Side-chain swaps in a nanobody against a Rhodobacterales cupin domain protein

Target, a cupin domain protein from Rhodobacterales: MEIKRGAVRNEGPADPEYFTGEVYMSNLSKHEAPGRTGVLSVRFSPGGRTNWHTHPYGQTLVVTDGNGWVQKDGDAKQEIAPGDVVVIPAGVRHWHGATDTSQMTHIAIGERDEIGTAHWEEAVSDADYLG

Starting nanobody, numbered sequentially along its chain: QVQLVESGGGLVQAGGSLRLSCAASESLSSFALAGWFRQAPGPEREFVATIRIRTGKTYYRNSVKGRFTISRDNAKNTVYLQMNNMKPEDTAVYYCAAPPPSIGFSADFFDYWGQGTQVTVSS

The two are predicted to dock like this:
């Protein structure tokens, strides 16, 4: 059993291949086989966001601070706020991030397959992000 | 098991230069990324630089950008960190690391670590 203390965090920049803007993250937990669950904390500066992507086993986001946006491909963008839980089904193409005026932090929960927890696609343009 | 071995650490005066090497026990082409981290006294290993092995694309911690250069030599299975214009704040144990595929550069994403090499910058 391990306790990762909140006062000591290994936060680092997100890989700019998969994220736009200033984005930072911590790897909160990773269960070894036969478990597949991964838990991240992700902190987006205003304008920060993921690329479009899918998750082979879905993704759950828990917003802990600030205000953000999430968009399923083909749907209107939706605002998310602290306490909100976003349940994204497997294979659903989407993105999420902070709004243009607020930072946002969320916990992300997902399961890994052979290639990872996400299948990454193109960046979200400023036009789509603000649209 | 992948093994990473750092070398090239030592004592250097402020403003000086030092080059670190990280030899991998297998082909670098087996990795998507390689990186350098450092640890001053304290619990955290902080990100310094990464390189994408196939493309050569690099990313740097802001405080070292313009002074440090990460590079690789695939034929020698070696990653380098050239450190120029060194400052006392650069004093740390430097670690070479390689992840499985990851989406971020925090130390928690990296599974394979060397033993570290001490770098000391005197004023």
């Amino acid at each position: 059993m391990e306790i990762k203390r909140g006062a000591v965090r290994n936060e680092g920049p997100a890989d700019p291949e998969y994220f736009t803007g200033e984005v930072y993250m911590s790897n909160l937990s990773k269960h070894e086989a036969p478990g597949r669950t991964g838990v991240l904390s992700v902190r987006f500066s205003p304008g920060g966001r993921t690329n479009w992507h899918t998750h082979p086993y879905g993704q759950t986001l828990v917003v802990t601070d600030g205000n953000g946006w999430v968009q399923k491909d083909g749907d209107a963008k939706q605002e998310i706020a602290p306490g909100d839980v976003v349940v994204i089904p497997a294979g659903v193409r989407h993105w999420h991030g902070a709004t243009d005026t607020s930072q946002m932090t969320h916990i992300a929960i997902g399961e890994r397959d052979e290639i990872g927890t996400a299948h990454w696609e193109e960046a979200v343009s400023d036009a789509d992000y603000l649209g | 098991q992948v093994q990473l071995v750092e070398s090239g650490g030592g004592l250097v005066q402020a403003g000086g230069s030092l080059r670190l090497s990280c030899a991998a026990s297998e082909s670098l082409s087996s990795f998507a990324l390689a990186g350098w981290f450092r640890q001053a006294p304290g619990p955290e290993r902080e990100f310094v630089a990464t390189i994408r092995i196939r493309t050569g694309k690099t990313y740097y911690r802001n405080s070292v950008k313009g002074r440090f250069t990460i590079s690789r030599d695939n034929a020698k299975n070696t990653v380098y960190l050239q450190m120029n214009n060194m400052k006392p704040e650069d004093t740390a144990v430097y670690y070479c690391a390689a992840p499985p595929p990851s989406i971020g550069f925090s130390a928690d994403f990296f599974d394979y670590w060397g033993q570290g090499t001490q770098v000391t910058v005197s004023s």

All structures and binding effects here are computed predictions, not laboratory measurements.

Round 1. Does R52T+D111N weaken or strengthen the binder's association with the target? Prediction: It weakens it greatly, so the starting design remains the reference, the best design so far. In CDR2, R52 forms salt bridges with target D15 and E17, while D111 in CDR3 pairs with target K30. The variant cannot be placed reliably. Neutral replacements forfeit these charge pairs, a likely cause, though neither swap is isolated.

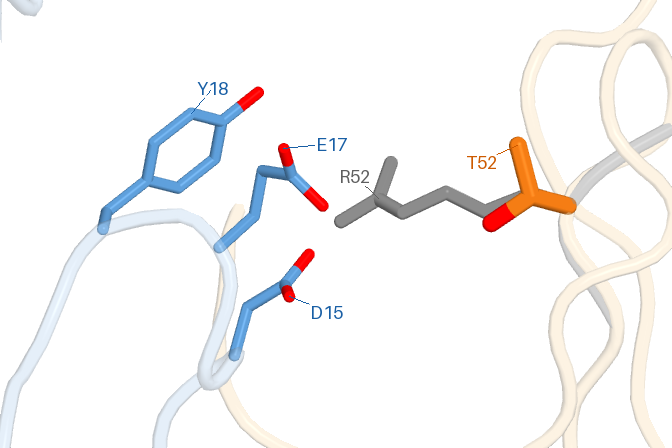
R52T overlaid on the reference pose near target D15, E17 and Y18, with the old side chain gray, the new one orange and target residues blue. Each close-up shows one of several predicted models, with close polar atoms joined by dashes; the text goes by what most predictions agree on, which may be fewer bonds.

Round 2. Is R52N+F105I tolerated without loss of affinity? Prediction: No, affinity falls. Binder F105, in CDR3, lies against target P13, D15 and P16 and makes a backbone hydrogen bond with P13. The variant's pose is uncertain, but losing both this ring and the charge of R52 plausibly loosens the grip on that target loop.

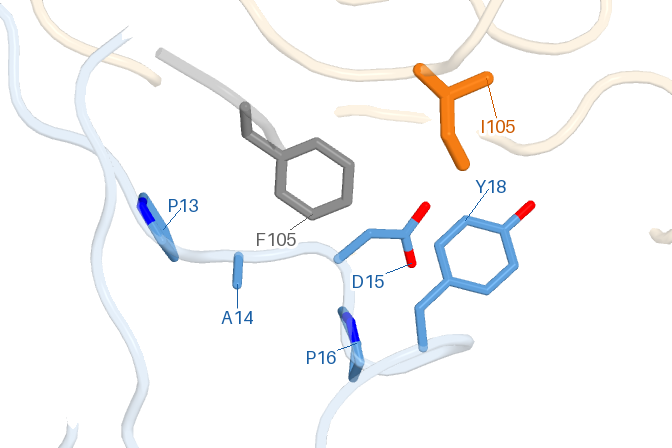
F105I overlaid on the reference pose near target P13, A14, D15 and P16.

Round 3. Would F105S be preferred over the reference for engaging the target? Prediction: No, the reference binds better. No dependable pose emerges. Aromatic rings stack well against prolines, and a small, polar serine probably cannot cover target P13 and P16 as phenylalanine does.

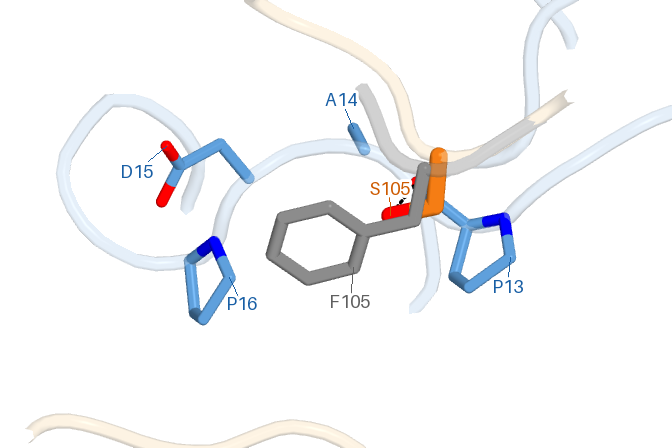
F105S beside target P13, A14, D15 and P16.

Round 4. Does P101E improve or worsen binding? Prediction: It improves it greatly, and the variant becomes the reference. Neither residue at this CDR3 position holds a steady target contact, so contacts do not explain the gain. Removing proline may relax the loop, or the new charge may help from a distance.

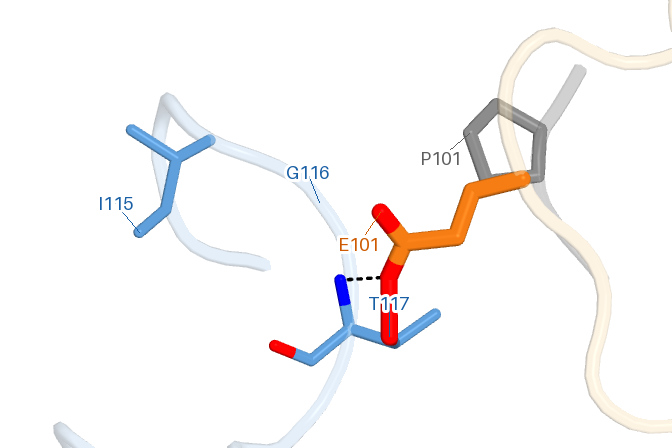
P101E with target I115, G116 and T117.

Round 5. What would you expect from R52I+F105G? Prediction: Much weaker binding is likely. The model finds no convincing placement. Isoleucine cannot replace arginine's salt bridges to target D15 and E17, and glycine has no side chain to lay against the target's prolines; both losses may contribute.

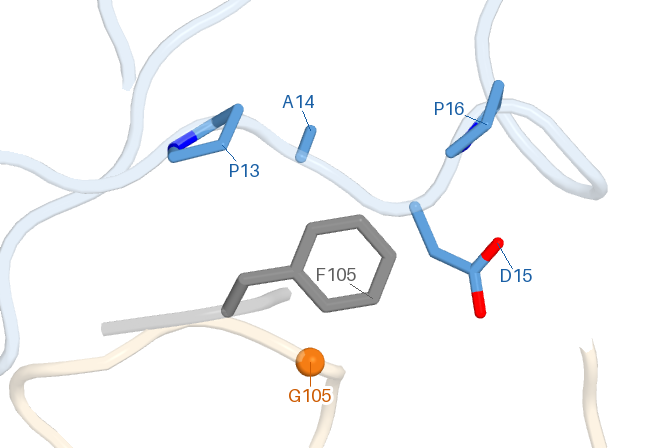
F105G beside target P13, A14, D15 and P16.

Round 6. With binder E101 in place, does F105S weaken or strengthen the association? Prediction: It weakens it greatly. The pose is again unresolved. The same swap has now hurt in two backgrounds, supporting the inference that the ring's contact with target P13, D15 and P16 anchors the binder.

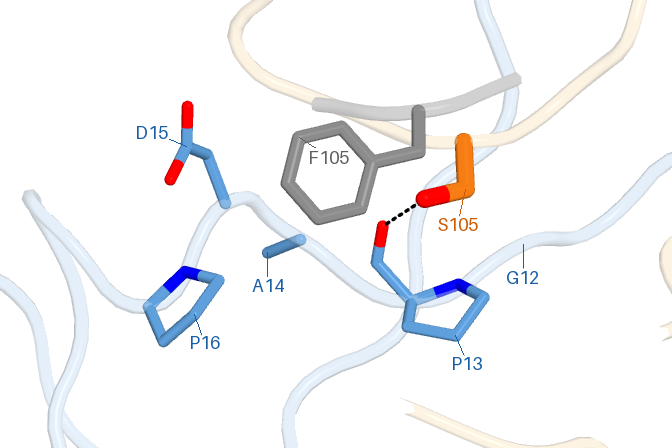
F105S with target G12 through P16.

Round 7. Is A34I+D108T tolerated without loss of affinity? Prediction: Yes, affinity even improves, and both swaps join the reference. Position 34, in CDR1, has no lasting target contact before or after. In CDR3, T108 keeps aspartate's packing and backbone hydrogen bond with target N27, adds a bond to the N27 backbone, and touches target N10. Elsewhere, binder S102 gains a hydrogen bond to target D15, while binder I103 leaves target Y18. Threonine's hydroxyl and methyl may suit this strand, but A34I could share the credit.

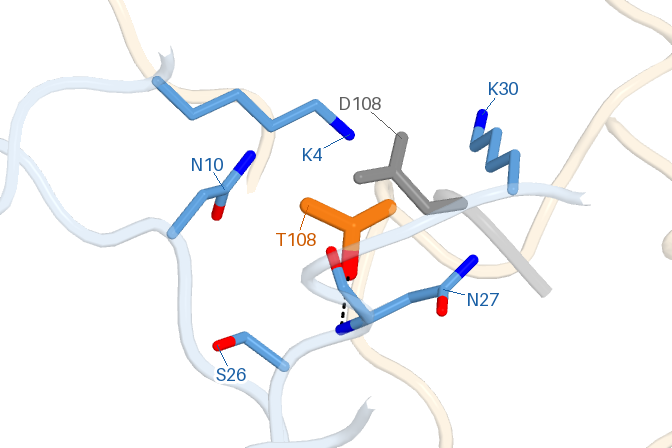
D108T with target N10, S26, N27 and K30.

Round 8. Would L33F+P99V be preferred over the reference? Prediction: No, the reference binds far better. Neither L33 in CDR1 nor P99 in CDR3 touches the target consistently, and the variant has no trustworthy pose. Contacts offer no explanation, though altered loop shape is possible.

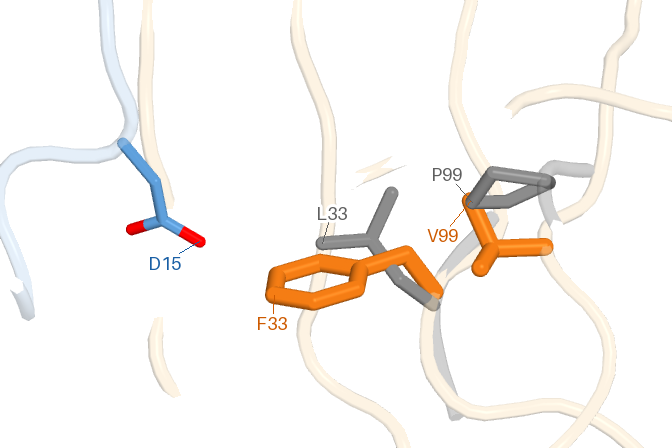
L33F+P99V overlaid on the reference pose near target D15.

Round 9. Can you tell whether K57S+G104K improves or worsens binding? Prediction: It worsens it sharply. In CDR2, K57S removes a salt bridge to target E17. In CDR3, G104 grazes target P13, A14, D15 and M25, whereas K104 brushes target E114 and G116 in a different pose. Lysine probably does not fit where glycine sits, although the swaps' effects are not separated.

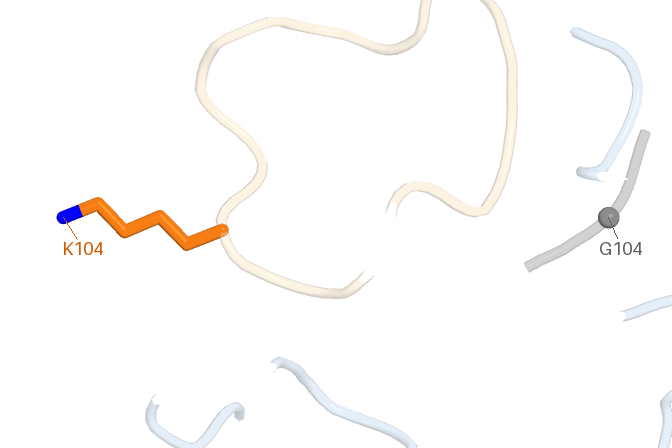
G104K, with the old binder overlaid on the new pose.

Round 10. What would you expect from L28I+A32E? Prediction: Stronger binding is probable, and both CDR1 swaps are carried forward. Position 28 makes no steady target contact either way. Unlike alanine, E32 hydrogen-bonds to target Y18, but it also brings a negative charge near target D15. The bond may outweigh the repulsion, or I28 may help indirectly.

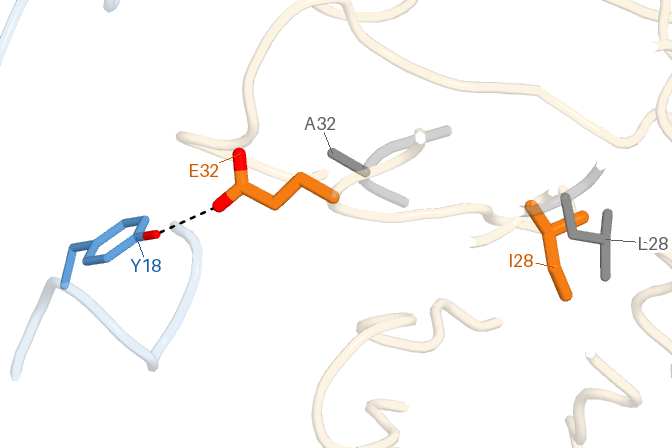
L28I+A32E with target Y18.

Round 11. Does L33F+P99V+P100K weaken or strengthen the association? Prediction: It strengthens it, and all three swaps enter the reference. Binder position 33 still only skims target D15, position 99 remains without steady contact, and P100K gives up a faint touch on target R112. The larger changes lie elsewhere: binder E101 trades a hydrogen bond to target T117 for a salt bridge with R112, and binder I103 regains target Y18. Binder E32 loses its bond to Y18, and binder R52 stops packing against target E17. Given round 8, P100K or the intervening CDR1 swaps may let CDR3 settle differently.

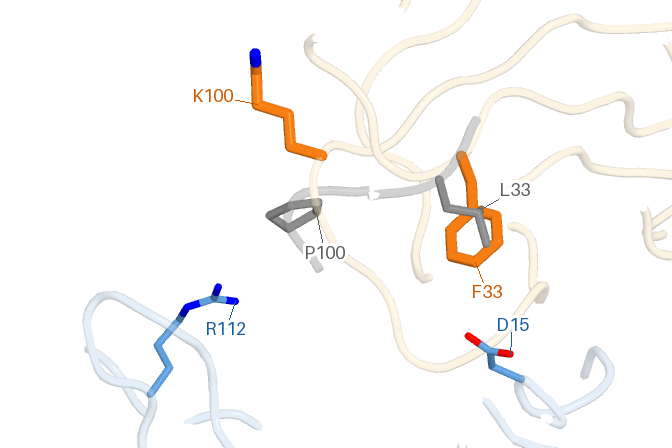
L33F and P100K with target D15 and R112.

Round 12. Is S106K+F109Y tolerated without loss of affinity? Prediction: No, much affinity is lost. In CDR3, S106 bonds to the backbone of target N10 and rests against E11, while F109 covers target M25, S26, N27 and L40. The variant lacks a reliable pose. Lysine may crowd serine's site, and tyrosine's hydroxyl may suit the partly hydrophobic strand surface poorly.

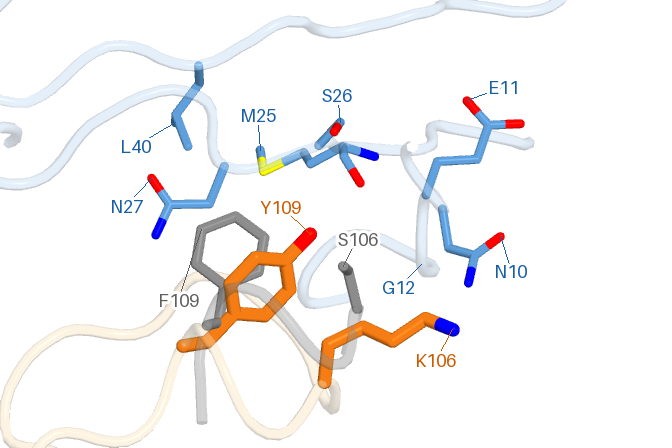
S106K+F109Y with target N10, E11, M25, N27 and L40.

Round 13. Would F105Y be preferred over the reference? Prediction: No, the reference binds better. Tyrosine preserves the backbone bond to target P13 and the packing against P13, D15 and P16, and even adds a hydrogen bond to D15. These contacts do not explain the loss; perhaps stripping water from the hydroxyl costs more than its bond returns.

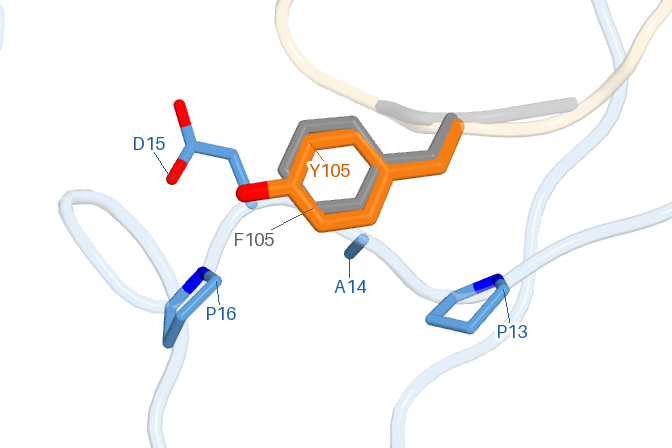
F105Y beside target P13, A14, D15 and P16.

Round 14. Does F105T improve or worsen binding? Prediction: It worsens it greatly. No clear pose remains. Like serine, threonine seems too small and polar to replace a flat ring against target P13 and P16.

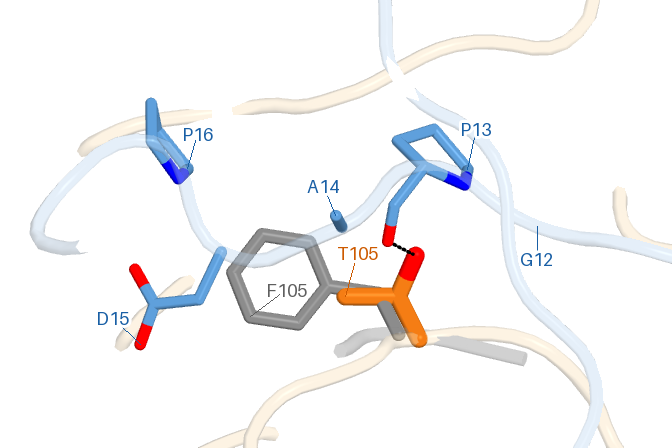
F105T with target G12 through P16.

Round 15. What would you expect from G104V+T108Y? Prediction: Expect much weaker binding. Binder V104 presses against target G12 and M25, where glycine makes only glancing contacts. Binder Y108 touches target N10 and N27 but lacks threonine's hydrogen bonds to N27. Binder E101 also loses its salt bridge, and S106 and F109 lose packing against target E11 and M25, respectively. Added bulk at either site may push CDR3 out of position.

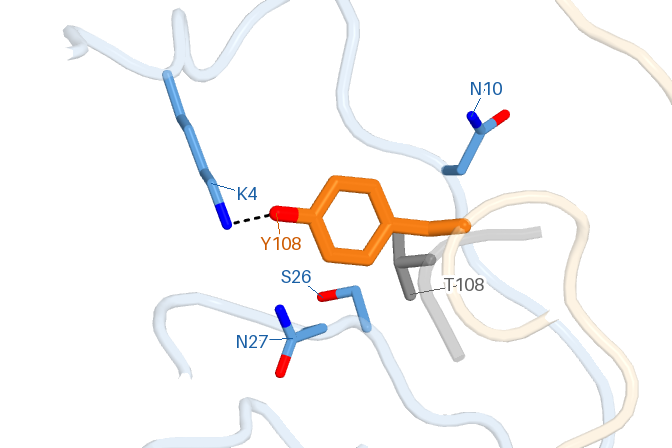
T108Y with target K4, N10, S26 and N27.

Round 16. Does Y59W+S106R weaken or strengthen the association? Prediction: It weakens it severely. In the reference, Y59 in CDR2 leans on target P16, and S106 sits against target N10 and E11. The variant's placement is unreliable. As in round 12, a long, positive side chain at 106 may not fit, but the larger ring at 59 could also interfere.

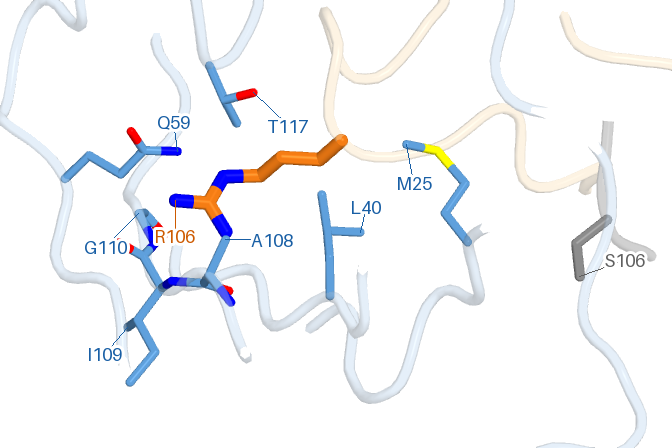
S106R overlaid on the reference pose, with target M25, L40, Q59 and T117.

Round 17. Is F33L+K57S+T108S tolerated without loss of affinity? Prediction: No, affinity drops. Binder L33 loses a light touch on target D15, and position 57 now has no steady contact as either residue. Binder S108 retains the contacts with target N27, and its backbone adds a bond to target K30. Contacts hardly explain the decline; the missing ring or methyl may normally steady the loops.

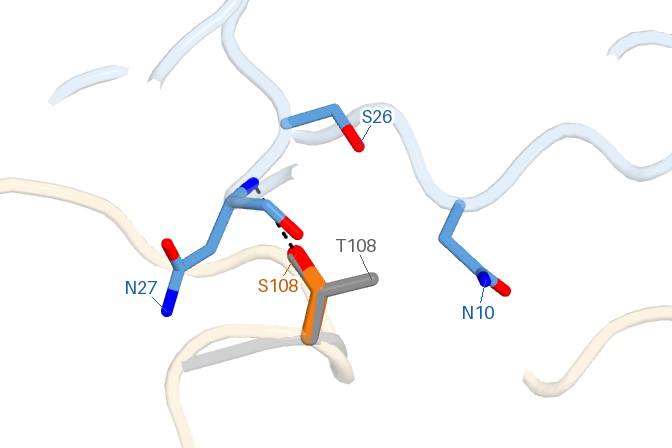
T108S with target N10, S26 and N27.

The best design, from round 11, carries L28I+A32E+L33F+A34I+P99V+P100K+P101E+D108T. Its interface is confidently modelled, and it is predicted to bind far better than the start.

Final sequence: QVQLVESGGGLVQAGGSLRLSCAASESISSFEFIGWFRQAPGPEREFVATIRIRTGKTYYRNSVKGRFTISRDNAKNTVYLQMNNMKPEDTAVYYCAAVKESIGFSATFFDYWGQGTQVTVSS

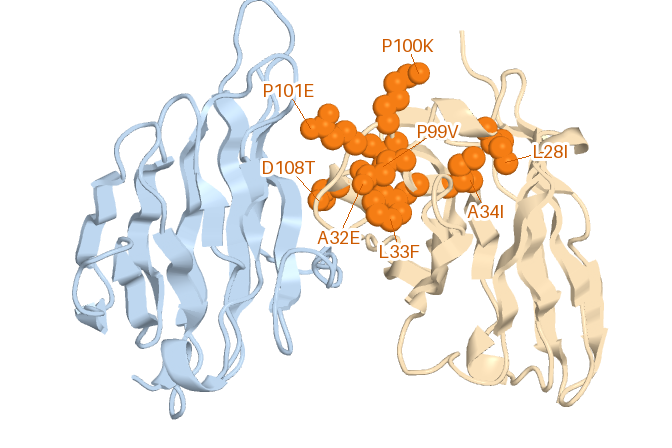
The final complex, with the target pale blue, the binder pale orange and side chains that differ from the start as orange spheres.

Against this target, the predictions favor a binder whose CDR3 combines hydrophobic side chains with backbone hydrogen bonds. Binder I103 covers target Y18, M25 and W120, F105 meets target P13 and P16, and F109 lies across target M25 to N27 and L40. Phenylalanine beats every lone replacement tried at 105, even tyrosine. Threonine at 108 appears well suited to bonding with target N27.

Around that core, the predictions favor complementary charges: binder R52 with target D15, binder D111 with target K30, and binder E101, the one large isolated gain, with target R112. They disfavor small residues at 105 and, on the evidence of combined swaps only, neutralizing R52 or adding bulk at 104 or 106. Swaps with little direct contact, such as those at 33 and 99, are best judged together with their neighbors.